The target is a bacterial acyl carrier protein.

Target sequence: MGTEILAIRVKRVISEVLGVPEYEVTDEAIFVEDLGADSLDIVELVMALEEEFDHDVPENSLADLRTVGDVVNYLTSHKDSL

Starting minibinder sequence: GNIKVLLRIAEDIQEDIDKVGDKEAKKMIDEVIKILKELVEKEKKGGENDDEIHRKLKELLKILKEINPEVKEEIKKKANQ

Backbone model:
């Protein structure tokens, strides 16, 4: 169920925080190389996602969150615990 | 988490500031780092009631996002001399 809706919501948050069009926010998009995010943008994104989903993001999140798909997969995997 | 990551980023920016010798930026980054270290200690003591910590992190993030581009530009100018 929620994987598609969750992915859409995640990508909208990413689009808003990074200031990029939604069509650029593909699963394969790399935050740094493809979307132009720096380390501060990544922290801002993590904080925005935690607010949006009322959920802690992984301990090693900034190092492990290379792509949009990594974020979607993490949140999908942890949705069952909610 | 986020506090320690932001602290590491701030320390990297501090190193950049030291390279260019921007005294105003130095004062700002030193204060940000001091506050981040205090927040690390608060998180250890009782992180469960930390809406205050979250708001403070957002403030510090805003400051760092203002400082970092300025420092990057200063490094760029130094490299062109």
């Amino acid at each position: 169920m929620g994987t598609e809706i969750l992915a859409i919501r995640v990508k909208r948050v990413i689009s808003e925080v990074l200031g990029v069009p939604e069509y650029e926010v593909t699963d394969e998009a790399i935050f740094v190389e493809d979307l132009g995010a720096d380390s501060l943008d990544i922290v801002e994104l993590v904080m925005a996602l935690e607010e949006e989903f009322d959920h802690d993001v992984p301990e090693n999140s900034l190092a492990d969150l290379r792509t949009v798909g990594d974020v979607v997969n993490y949140l999908t995997s942890h949705k069952d615990s909610l | 988490g986020n506090i320690k990551v932001l602290l590491r980023i701030a320390e990297d920016i501090q190193e950049d500031i030291d390279k260019v010798g921007d005294k105003e930026a130095k004062k700002m980054i030193d204060e940000v780092i001091k506050i981040l270290k205090e927040l690390v200690e608060k998180e250890k003591k009782g992180g469960e009631n930390d809406d205050e910590i979250h708001r403070k992190l957002k403030e510090l993030l805003k400051i760092l996002k203002e400082i970092n581009p300025e420092v990057k530009e200063e490094i760029k100018k130094k490299a062109n001399q």

All structures and effects on binding described here are computed, and none has been tested by experiment.

Round 1 makes the substitution N2L in helix 1 of the binder, where the asparagine hydrogen-bonds to target E50. Against the starting sequence, N2L is predicted to give a better binder. The leucine gives up the hydrogen bond and packs against target V46 and M47, while binder R8 gains a salt bridge to target E59. Covering nonpolar surface is probably worth more here than the lost polar contact. The variant becomes the parent sequence, the best design so far, on which new substitutions are made.

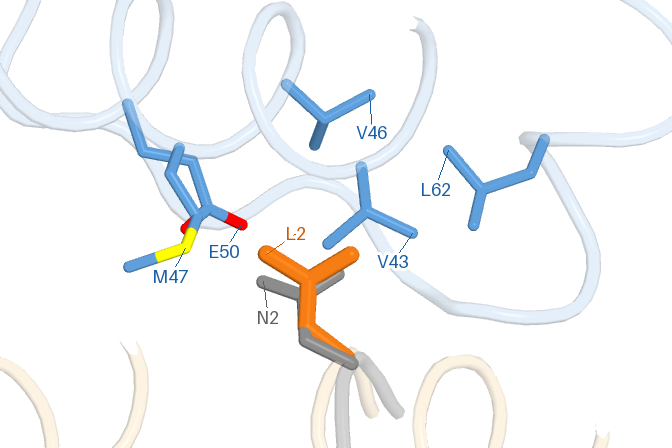
N2L beside target V43, V46, M47, E50 and L62, with the old side chain in gray, the new one in orange and target residues in blue. The close-ups each come from a single predicted structure, whose polar contacts are dashed; the text counts only contacts that most of the models share.

Round 2 tests L6F, one turn along the same helix, where the leucine rests on target V43. Compared with the parent sequence, the L6F variant loses on predicted affinity. The phenylalanine keeps V43 and also reaches target M47, so the contacts alone do not explain the loss. A large, rigid ring may fit less comfortably between the helices. L6 is retained.

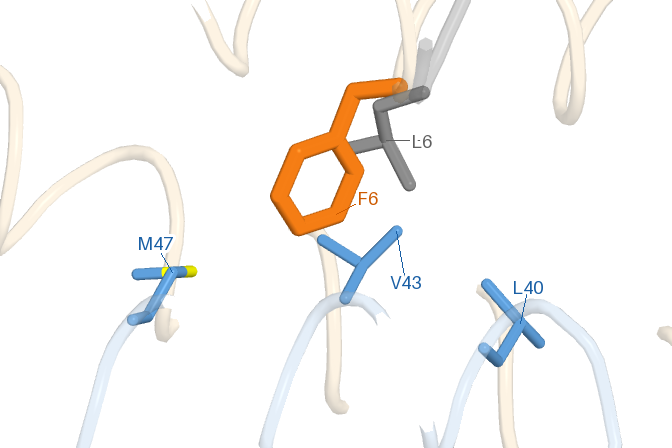
L6F with target L40, V43 and M47.

Round 3 introduces V5P in helix 1, replacing a valine that lies against target E59. With this substitution, affinity is expected to increase. The proline contacts both E59 and L62 of the target. Binder L2 now reaches L62 as well, and binder G1 forms a backbone-to-backbone hydrogen bond with target V57. Proline is often tolerated in the first turn of a helix, and its compact ring may help seat this end of the binder. V5P joins N2L in the parent sequence.

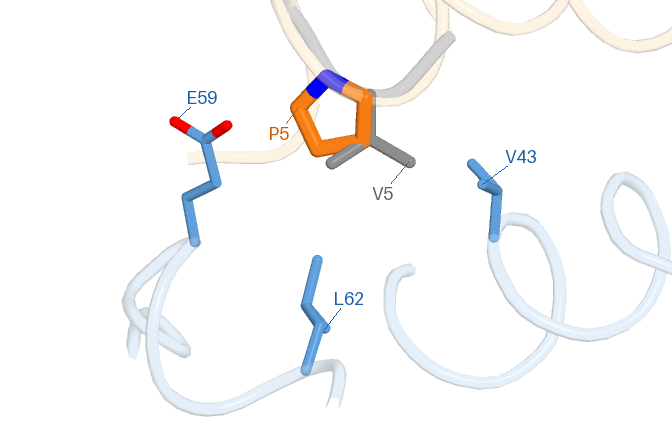
V5P with target V43, E59 and L62.

Round 4 examines K27R in binder helix 2, where the lysine has no steady contact with the target. The computed result for binding is parity with the parent sequence. The arginine makes no lasting contact either, and exchanging one positive residue for another away from the interface would be expected to matter little. K27 stays.

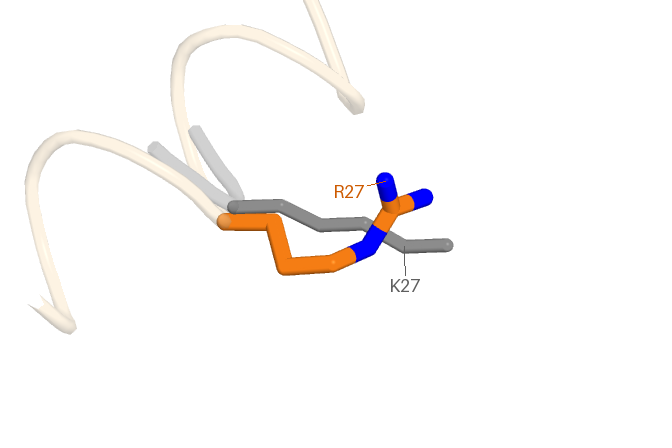
K27R, with no target residue near enough to be drawn.

Round 5 combines I9M/K65E. In the binder, I9 of helix 1 packs against target S39 and L40, while K65 of helix 3 lies along target L40 and E44 and forms salt bridges with D41 and E44. The pair is predicted to make a far poorer binder than the parent sequence. No reliable bound arrangement emerges, so new contacts cannot be assigned. A glutamate facing acidic residues would plausibly be repelled, but its effect cannot be separated from that of the methionine. Neither is kept.

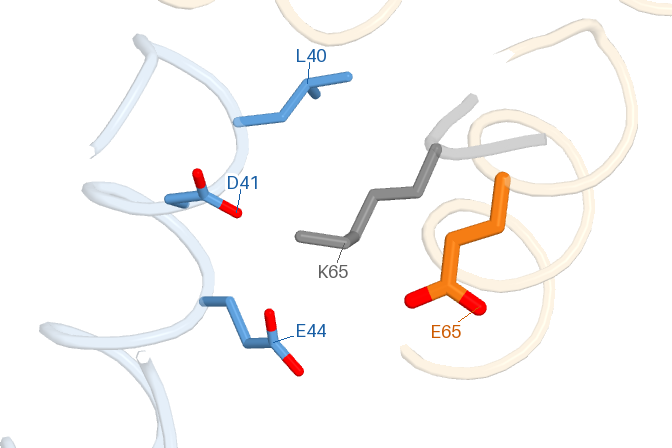
K65E, with the variant laid onto the earlier design's pose, near target L40, D41 and E44.

Round 6 makes L57M in binder helix 3, where the leucine touches target M47. The variant ties with the parent sequence on modeled affinity. Methionine preserves the contact with M47, suggesting that either of these similarly sized nonpolar side chains can serve. The parent sequence keeps its leucine.

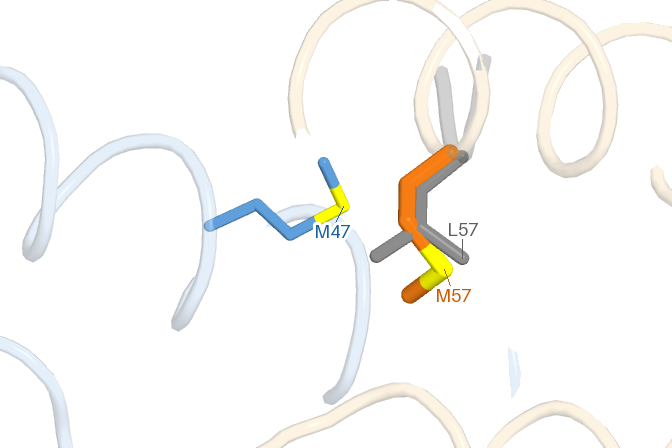
L57M next to target M47.

Round 7 pairs L2V/L64K. Binder L2 sits against target V46, M47 and L62, and binder L64, in helix 3, against target L40. With both substitutions, predicted affinity falls sharply. The model finds no dependable placement for this variant. Valine may be too short to span its patch, and lysine brings a charge to a nonpolar contact, so either or both could be responsible. Both leucines remain.

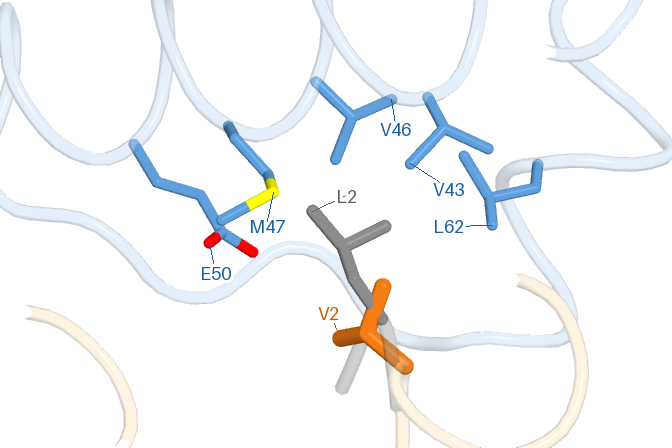
L2V with target V43, V46, M47, E50 and L62.

Round 8 tries L2Q/H54R, changing the same leucine together with a helix 3 histidine that packs against target M47 and E51 and hydrogen-bonds to E51. Computed binding comes out about level with the parent sequence. The glutamine still lies against target V46 and M47, loses L62, and hydrogen-bonds to E50 and the backbone of V57. The arginine forms a salt bridge with target E50. Elsewhere, the backbone of binder G1 bonds to target E50 and binder K4 meets target E59, while binder K58 leaves target M47. New polar contacts may offset lost packing, although the share of each substitution is unknown. The pair is not adopted.

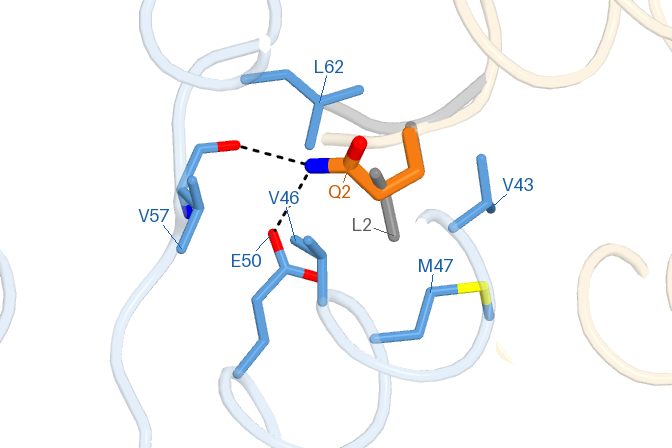
L2Q with target V43, V46, M47, E50, V57 and L62.

Round 9 tests I9L alone, at the binder position that contacts target S39 and L40. I9L is predicted to leave binding essentially unchanged. Leucine covers the same residues, so the site appears indifferent to where a side chain of this size branches. I9 is retained.

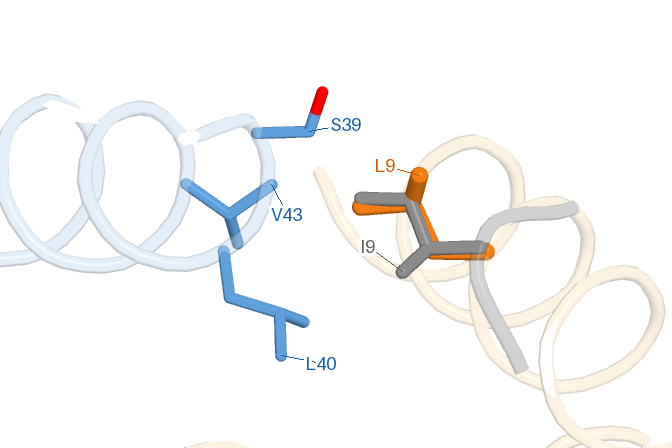
I9L with target S39, L40 and V43.

Round 10 places G1R at the binder's N-terminus, where the glycine hydrogen-bonds, backbone to backbone, with target V57. The G1R variant trails the parent sequence in predicted affinity. The arginine rests on target D56 and forms a salt bridge with it, but the bond to V57 is gone. An exposed ion pair may be poor compensation for a close backbone fit against this target loop. G1 stays.

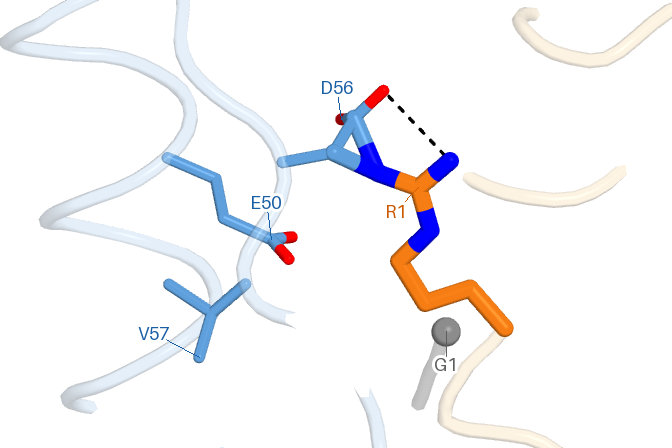
G1R with target E50, D56 and V57.

Round 11 makes L2R, again replacing the leucine that covers target V46, M47 and L62. Affinity is expected to drop steeply. The arginine keeps V46 and M47, forms a salt bridge with target E50 and hydrogen-bonds to the backbone of V57, but no longer reaches L62. Binder G1 loses its bond to target V57, and binder H54 loses its packing on target M47 and its hydrogen bond to E51. Since neutral glutamine was tolerated here alongside H54R, polarity alone is an unlikely cause. More probably, the long, charged side chain suits this largely nonpolar site badly and unsettles its neighbors. The substitution is discarded.

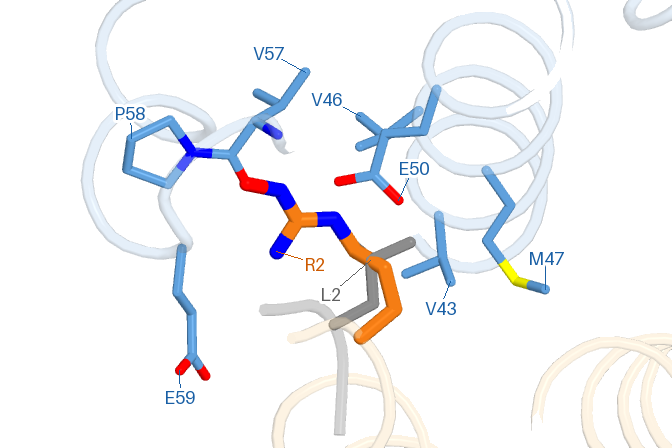
L2R with target V43, V46, M47, E50, V57, P58 and E59.

Round 12 combines G1S/H54F, altering the glycine bonded to target V57 and the histidine that contacts target M47 and E51. In the model, binding is on a par with the parent sequence. The serine only grazes target V57 and E59. The phenylalanine packs against M47 and E51 as histidine did, without the hydrogen bond. Ring packing may be sufficient at binder position 54, though opposing effects of the two substitutions could also cancel. The parent sequence is unchanged.

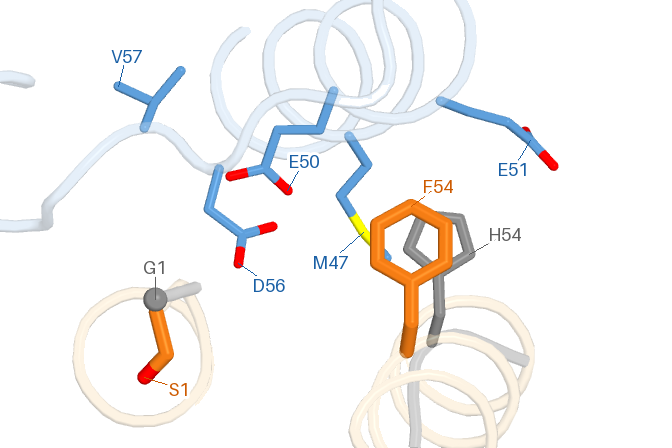
H54F and G1S with target M47, E50, E51, D56 and V57.

Round 13 introduces L2K/I13T, both in helix 1. Binder L2 contacts target V46, M47 and L62, whereas binder I13 only brushes target L40. Together they are predicted to yield a much weaker binder, for which no trustworthy complex is obtained. The result agrees with L2R in suggesting that positive charge is unwelcome at position 2, but threonine could also contribute by weakening the helix or its packing. Neither is carried forward.

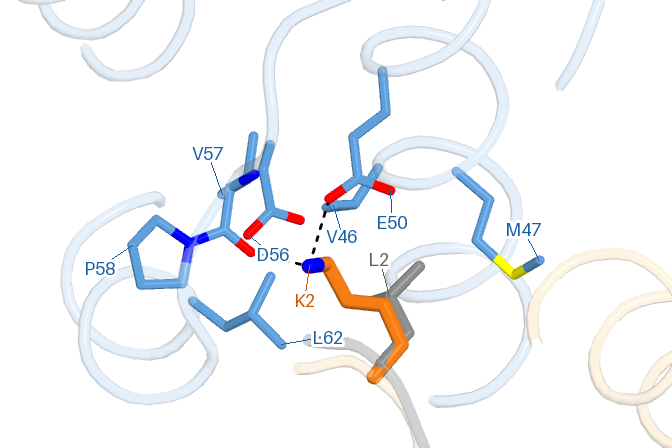
L2K with target V46, M47, E50, D56, V57, P58 and L62.

Round 14 examines L61A in binder helix 3, where the leucine packs against target L40 and E44. This variant loses to the parent sequence on computed affinity. Alanine makes only glancing contact with target L40 and M47. Binder H54 also parts from target E51, and binder N68 from target L40. These losses on either side suggest that the bulk of L61 helps seat the whole helix, and the leucine is kept.

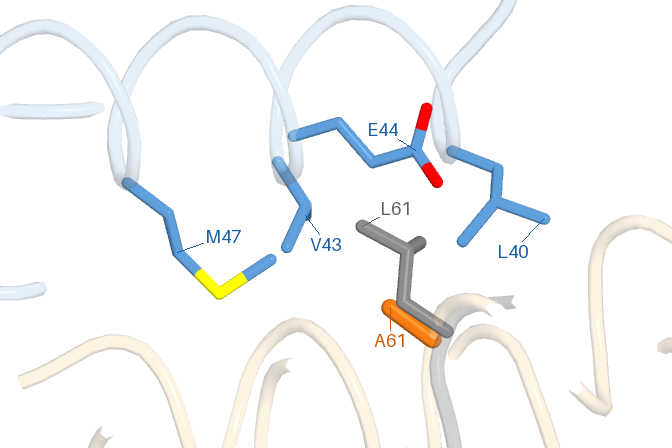
L61A with target L40, V43, E44 and M47.

Round 15 tests P5Q, replacing the binder proline that rests on target E59 and L62. The expected effect is a large decrease in affinity. Glutamine scarcely touches target V43 and L62. The contacts that arrived with proline, binder G1 to target V57 and binder L2 to target L62, disappear, as does the hydrogen bond from binder H54 to target E51. Taken with the earlier valine, this points to a preference for a compact nonpolar residue over a flexible polar one. P5 remains.

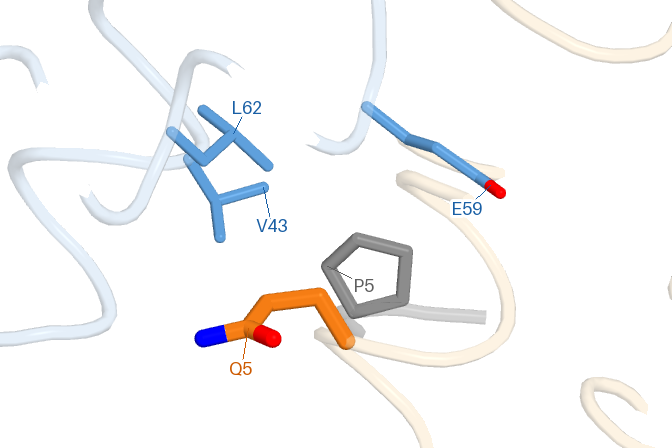
P5Q with target V43, E59 and L62.

Round 16 makes K4R/K58R. Binder K4, in helix 1, lightly touches target E59, while binder K58, in helix 3, packs against target M47 and forms a salt bridge with E51. The modeled result for binding is a gain over the parent sequence. R4 now packs against E59, and R58 preserves the contacts of the lysine. Binder L2 additionally reaches target V43, and binder H54 gains packing and a hydrogen bond with target E50. Arginine keeps the positive charge while offering a broader end group, which may fit these acidic edges more closely, but neither substitution can be credited alone. Both enter the parent sequence.

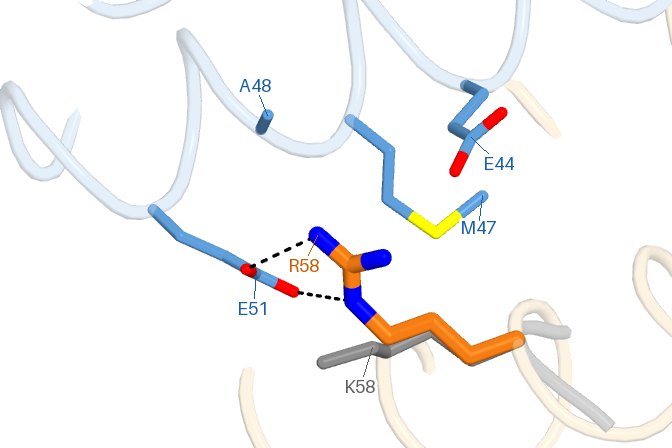
K58R with target E44, M47, A48 and E51.

Round 17 tries I75L, farther along binder helix 3, where the isoleucine makes no persistent contact with the target. I75L is predicted to bind about as well as the parent sequence. The leucine also stays clear of the target, as expected for a conservative exchange outside the interface, and is not adopted.

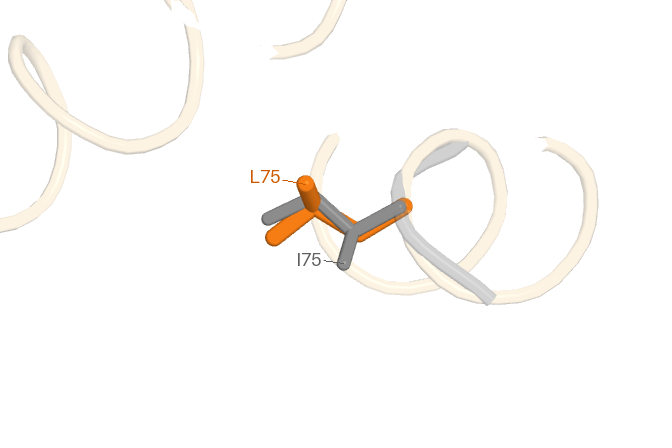
I75L, with no target residue within drawing range.

The best design overall carries N2L/K4R/V5P/K58R. It is predicted to bind far better than the starting sequence, and its interface is modeled with confidence.

Final sequence: GLIRPLLRIAEDIQEDIDKVGDKEAKKMIDEVIKILKELVEKEKKGGENDDEIHRKLRELLKILKEINPEVKEEIKKKANQ

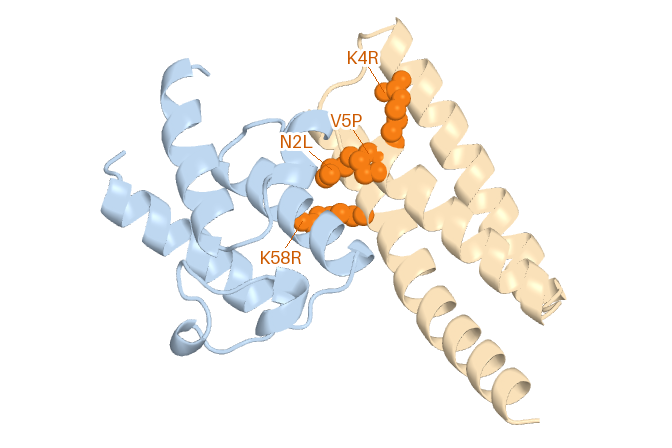
The final complex, with the target in pale blue, the binder in pale orange and side chains that differ from the start as orange spheres.

The predictions favor a binder that covers the target's nonpolar strip of L40, V43, V46, M47 and L62 with well-fitted aliphatic side chains from helices 1 and 3. In helix 1, they favor leucine at position 2, proline at 5, leucine over phenylalanine at 6, and isoleucine or leucine at 9, with a terminal glycine lying against the backbone of target V57. In helix 3, position 61 benefits from the bulk of leucine and position 57 accepts leucine or methionine, while binder L64 and N68 help cover target L40.

Around this strip the target is acidic, and the favored design answers with R4 and R8 at target E59, R58 at target E51, and K65 at target D41 and E44. Binder H54 bonds to target E50 and E51, although that position appears more permissive. The predictions disfavor arginine at positions 1 and 2 despite the salt bridges it makes, as well as glutamine at 5 and alanine at 61. Paired substitutions also counsel caution, less conclusively, over valine or lysine at 2, lysine at 64 and glutamate at 65. Positive charge appears most useful at the rim of the interface, where it leaves the nonpolar packing and the backbone fit intact.